How can a small protein grip a site where acidic side chains, which prefer water, lie among aromatic and aliphatic ones, which prefer burial? That is the problem posed by an acetyltransferase (GNAT) domain-containing protein from Fictibacillus.

Target sequence: MRKCSVNEMTIRRPAKTDQEELNELFIAVIKHTFKKEGLSHMTEEMEEEIEQKKQFLETDLVSNGIAHYFLIAVDADKNKIIGTIACGPANELILSGTNGVLKDCLEIGTVFVHPAYQKQGVGSALLSHLIRDMREKGIIRYCLDSGYKQAQNVWRNKLGEPSYFMEDYWGEGNHHMIWTKTI

Starting 64-residue minibinder: MEEFVEFKTEEERYEFFRREYEELRRLFRSGDDEEAYREHRRRIRYYLEQNGLQYTPGPFAKLL

Folding the sequences together gives this model.
């Protein structure tokens, strides 16, 4: 895969006019990730992921960022959307698996970086900006979870060890991890 | 498939979905019947949507 360098990046809220490009980014990132994880045969699951992210974005745009909240990263030189991050209500796997301990957390998700722009600090910049926005809104805690090994490595490097480690949850060597952080 | 499930308490809700996700993981780990896994995943999604709750489709829900 060809790498592209980003020289100038801006981070901002999405607008309605970004929706088509963001939907294309969701498709590209999700397909790429399923391929890297050896899951290309799981087409129904892939399509559900894509549809869910489209719905999250629509919810953000309709509610002006209240019911779901996105930030996007743009390569200013190319006028191209290269990454996303979002927060919203925590998913029920997290809530039921923690017996409601995390019911007052917002979940961070949809942390997508275009495959050609990865490993250039885009994800970290998006996370820093989102945390700042959450703090300004009075949010005091967030959570996120992952069952994907590559994502788990990324989050361990950024956040440290998970707060909840569900050993072999999806099969031998396939854990589920949940991070929680106070802002 | 039942059309309605009502929860009297949050504890009942968490216990219900914990059991549903345990069955989902069992079906996924066995690998014996992909359609049973998918049908159970759709069942979980159905109950989540009925109750206005956030969905995650199992091990593949969170991408980076």

All structures and outcomes here are computed predictions, plausible but untested by experiment. Each round edits the reference, meaning the best binder so far, beginning with the starting design.

## Round 1

Problem: Would Y37E/Q54H change how strongly the binder holds the target?

Solution: Yes, predicted binding is weaker. In the binder's loop, Q54 forms a backbone hydrogen bond with target E92. H54 still lies against target F56 and N91 but loses that bond. In helix 2, E37 gives up a glancing contact with target E45, and binder R41 loses its salt bridge to target E44. Adding an acid near acids may hurt, though either edit could be responsible.

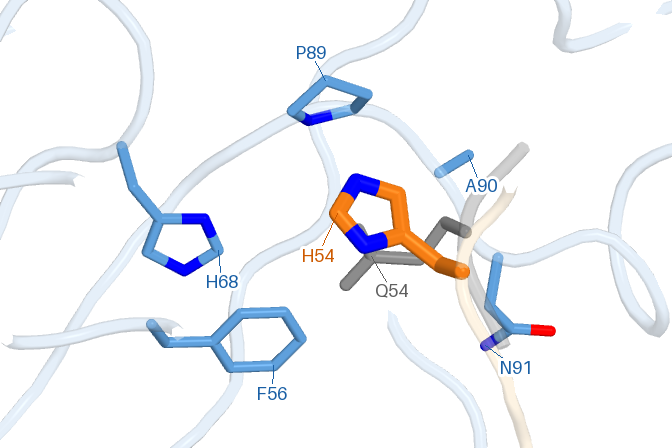
Q54H near target F56, P89 and N91, with the old side chain gray, the new one orange and target residues blue. Here and below, any dashes link polar atoms that lie close in one sampled model; the text counts only contacts that most of the models share.

## Round 2

Problem: Characterise the binding outcome of Y37N/R45K.

Solution: Predicted binding is greatly impaired. In the reference, these helix 2 positions face acids: Y37 grazes target E45, and R45 forms a salt bridge with target E48. Lysine keeps the charge but may not reproduce arginine's geometry. The variant cannot be placed reliably, so its contacts offer no explanation.

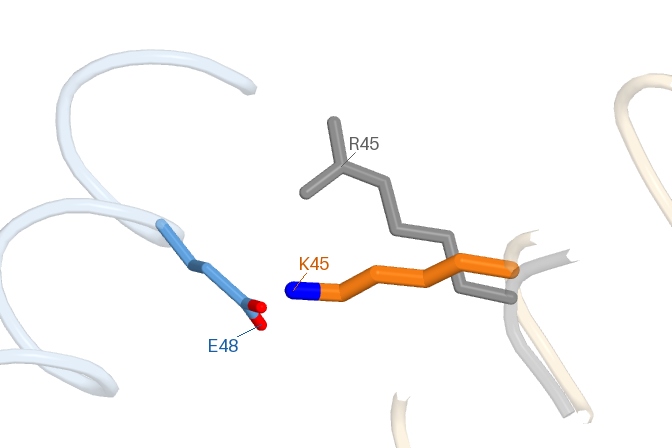
R45K beside target E48, with the variant laid onto the reference's pose.

## Round 3

Problem: Is Y14Q/K62M a good idea or a bad idea for binding?

Solution: A bad idea; predicted binding drops sharply. Y14, in helix 1, covers target L95, S96, N99 and G100, while loop residue K62 pairs with target E107 and D145. The edits remove a ring and a charge together, and no dependable bound arrangement emerges to show which matters more.

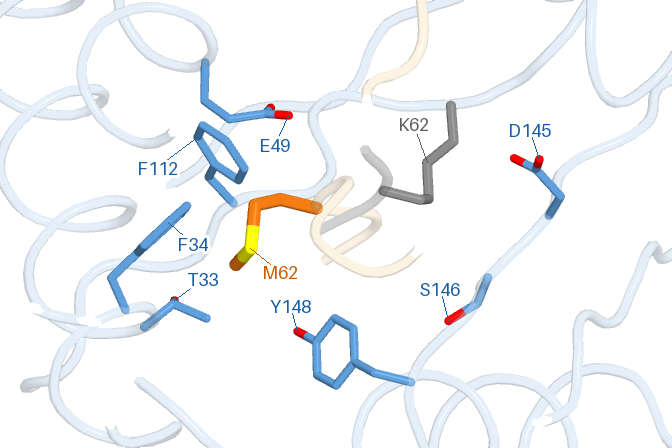
K62M among target residues including F112, D145 and S146.

## Round 4

Problem: Would R13H make the binder bind any differently from the reference?

Solution: Yes, it is expected to bind more weakly. R13, in helix 1, rests against target E92 and forms a salt bridge with it. Histidine stays in contact but offers a hydrogen bond instead, probably a poorer match for the acid because histidine is mostly neutral. The bridge from binder R41 to target E44 also disappears.

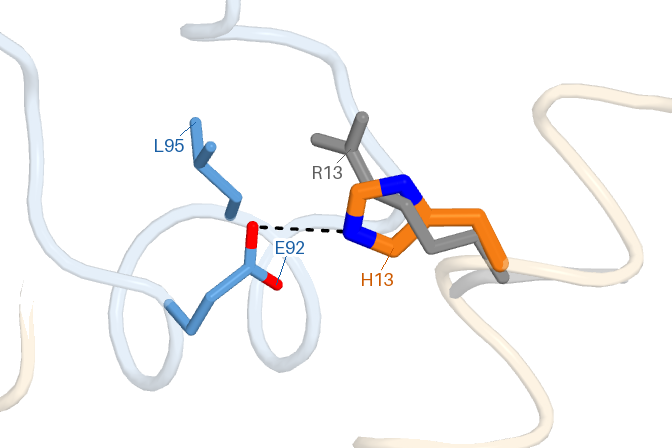
R13H beside target E92 and L95.

## Round 5

Problem: Describe the effect of R13K/L64I on binding.

Solution: Modelled binding is impaired. The shorter K13 touches target E92 without a salt bridge, and binder E10 loses its bridge to target K103. At the binder's C terminus, I64 leaves target A151 but gains a backbone hydrogen bond with target V111. The lost charge pairs are a plausible cause, though this round cannot separate the edits.

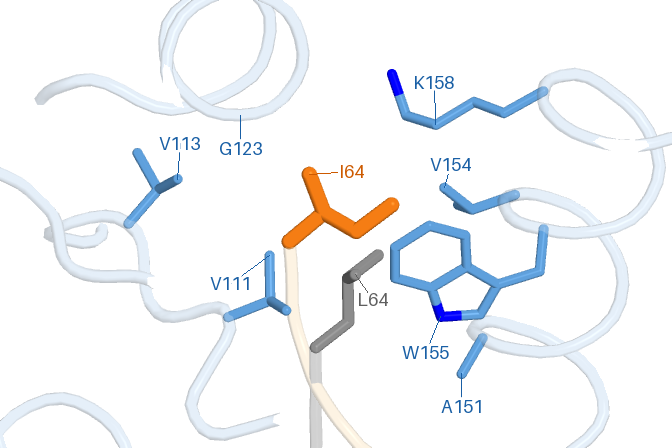
L64I among target residues including V111, A151, V154 and W155.

## Round 6

Problem: Is L64I alone good or bad for binding?

Solution: Neither, really; predicted binding holds steady, and L64 stays. Isoleucine loses target V111 but retains target A151, V154 and W155, so this hydrophobic patch seems to accept either isomer. That points to R13K as the likely liability in round 5.

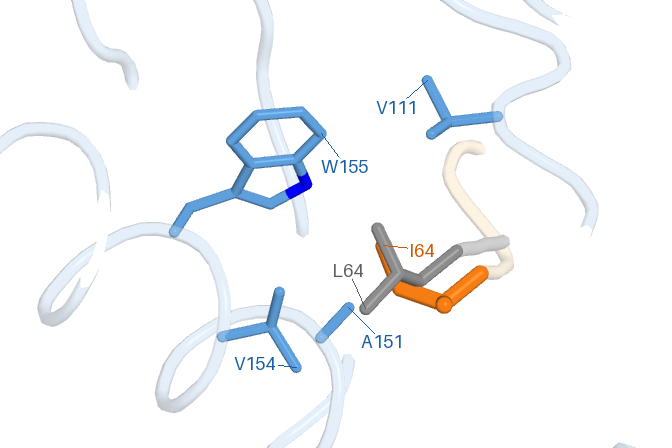
L64I with target V111, A151, V154 and W155.

## Round 7

Problem: Would F17P alter the strength of binding?

Solution: Yes, the prediction is far weaker binding. F17 lays its ring against target E92, whereas proline only skims target E92 and S96. Proline also lacks the backbone NH that a helix uses for hydrogen bonding, so it may distort helix 1.

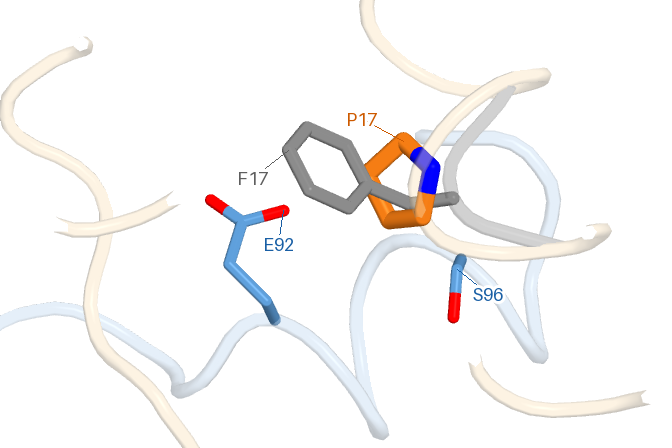
F17P near target E92 and S96.

## Round 8

Problem: Characterise binding after R13V.

Solution: Computed binding is greatly impaired. Valine hardly reaches target E92, giving up both arginine's packing and its salt bridge. Its branching near the backbone also suits helices poorly, which may help explain why it fares worse than histidine or lysine.

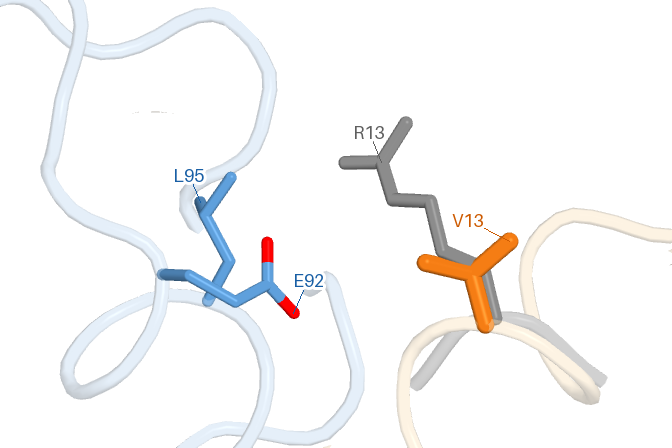
R13V beside target E92 and L95.

## Round 9

Problem: T56F/K62L: good idea or bad idea for binding?

Solution: Neither; expected affinity is about the same, and neither loop edit is kept. F56 retains threonine's contacts with target N91 and L93 and adds target D145, W170 and H176. L62 trades its salt bridges for packing against target I30, T33 and F112. Gains and losses may cancel, so extra contacts need not mean a better design.

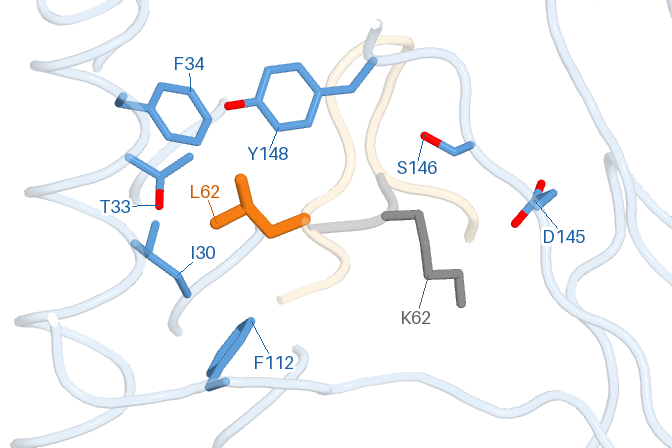
K62L among target residues including I30, T33, F112 and D145.

## Round 10

Problem: Would R13N/R25M bind any differently from the reference?

Solution: Yes, more weakly, according to the prediction. N13 scarcely meets target E92. Further along helix 1, M25 still touches target Y169 and W170 but cannot donate arginine's hydrogen bond to the Y169 backbone. Binder F28 and R29 also lose contact with target W170. Both edits may contribute.

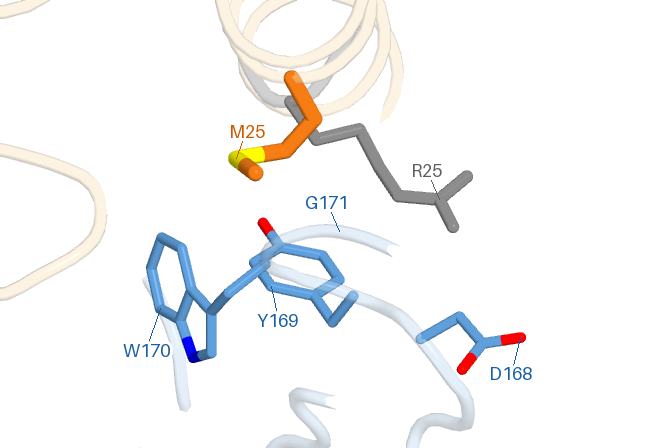
R25M beside target D168, Y169, W170 and G171.

## Round 11

Problem: What is the binding outcome of F28K?

Solution: Predicted binding is essentially unchanged, and the edit is not adopted. Both side chains lean on target W170 from helix 1. Lysine's long hydrocarbon stem can plausibly stand in for the ring against tryptophan.

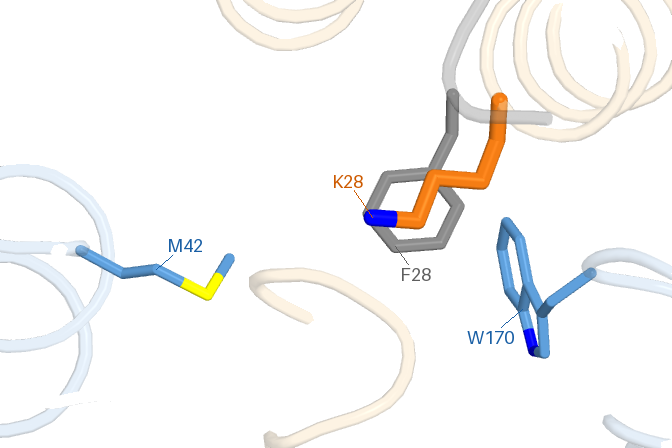
F28K near target M42 and W170.

## Round 12

Problem: Is A61E a good move or a bad one for binding?

Solution: Neither; modelled binding holds steady, and the starting design remains the reference. Loop residue A61 only brushes target E49 and Y148, and glutamate only brushes E49, so this side chain probably contributes little. Binder R41 again loses its bridge to target E44, suggesting that this pair is dispensable.

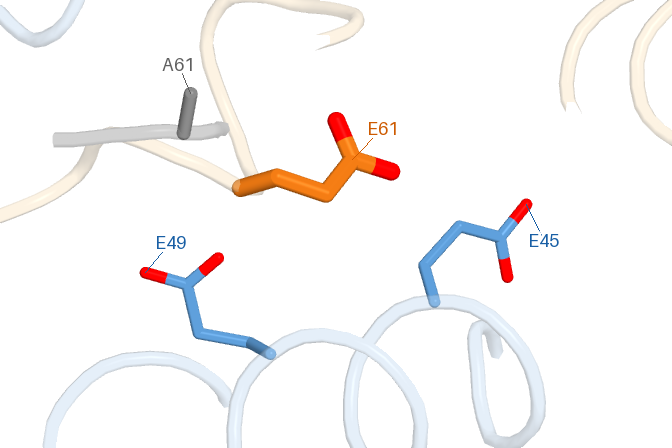
A61E near target E45 and E49.

## Round 13

Problem: Would F28Y/K62G change how strongly the binder holds the target?

Solution: Yes, predicted binding is stronger, and this variant becomes the reference. Y28 rests on target W170 as phenylalanine does. G62 gives up the salt bridges to target E107 and D145, but its neighbours gain: A61 forms a backbone hydrogen bond with target G147, and F60 meets target E45. Glycine's flexibility may let the loop settle closer, although neither edit is tested alone.

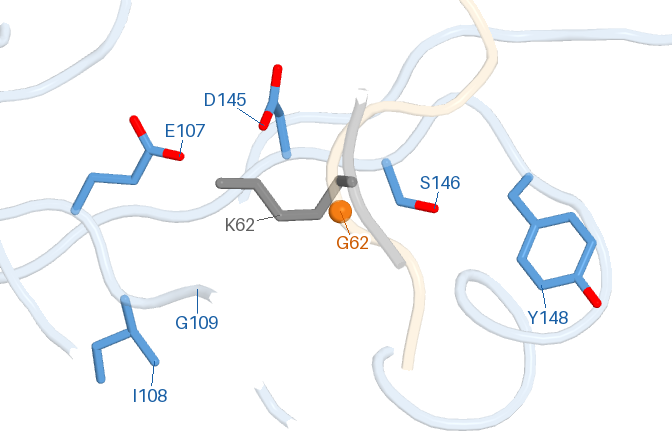
K62G among target residues including E107, D145 and S146.

## Round 14

Problem: Characterise the binding outcome of adding T56S.

Solution: Predicted binding improves, and the edit joins F28Y/K62G in the reference. Serine touches target N91 and L93 just as threonine does, so the local contacts do not explain the gain. Further along the loop, binder L63 gains contact with target I30 and E49. Removing a methyl group may allow the loop to adjust.

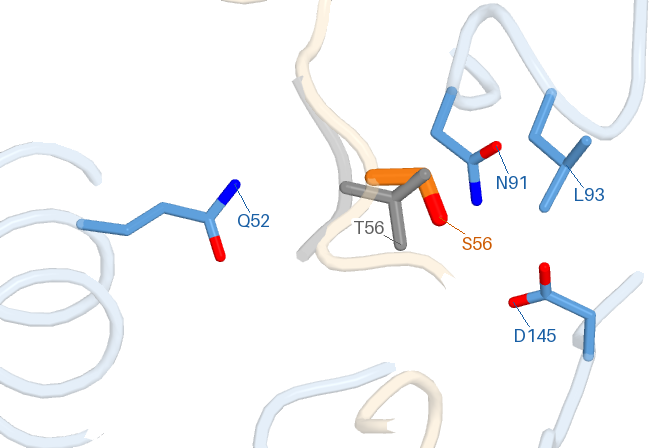
T56S with target Q52, N91, L93 and D145.

## Round 15

Problem: Y14I: good idea or bad idea for binding?

Solution: A bad idea; computed affinity falls steeply, and the reference stands. Isoleucine keeps target S96 and N99 but loses target L95 and G100, suggesting that it cannot replace tyrosine's broad ring. Hydrogen bonds also vanish between binder R18 and the target S96 backbone, and between the binder L64 backbone and target Y148. Losing the ring may likewise contribute to the result in round 3.

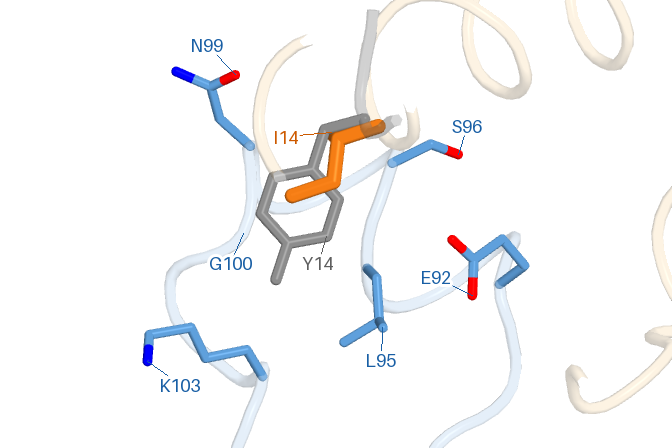
Y14I among target residues including L95, S96, N99 and G100.

## What this target wants

The best design carries F28Y/T56S/K62G. It is predicted to bind far better than the starting design, with a confidently modelled interface.

Final sequence: MEEFVEFKTEEERYEFFRREYEELRRLYRSGDDEEAYREHRRRIRYYLEQNGLQYSPGPFAGLL

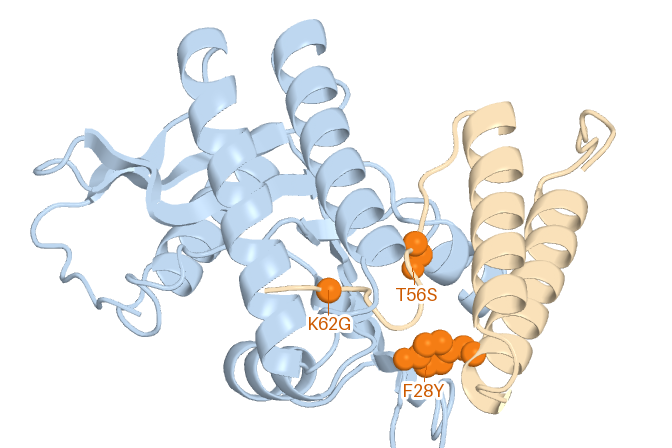
The final complex, with the target pale blue, the binder pale orange and the side chains changed by F28Y/T56S/K62G as orange spheres.

On binder helix 1, the predictions favor arginine at 13 to pair with target E92, tyrosine at 14 to cover the target surface around L95 and G100, and phenylalanine at 17. Binder R25, Y28 and R29 gather around target W170, with position 28 accepting either a ring or lysine. On helix 2, R38, R41 and R42 complement the target's acidic E44, E45 and E48.

In the binder's loop, the favored design makes backbone hydrogen bonds through Q54 and A61 and places hydrophobic F60, L63 and L64 against the target, with isoleucine also tolerated at 64. Small residues seem to suit the positions between: serine at 56 and, in combination with Y28, glycine at 62.

The predictions argue against shortening binder R13, removing the Y14 ring or putting proline at 17. With less certainty, because the edits come in pairs, they also discourage R25M, Y37E, Y37N, R45K and Q54H. Salt bridges are best judged individually: the one from binder R13 appears important, while those from K62 can be given up.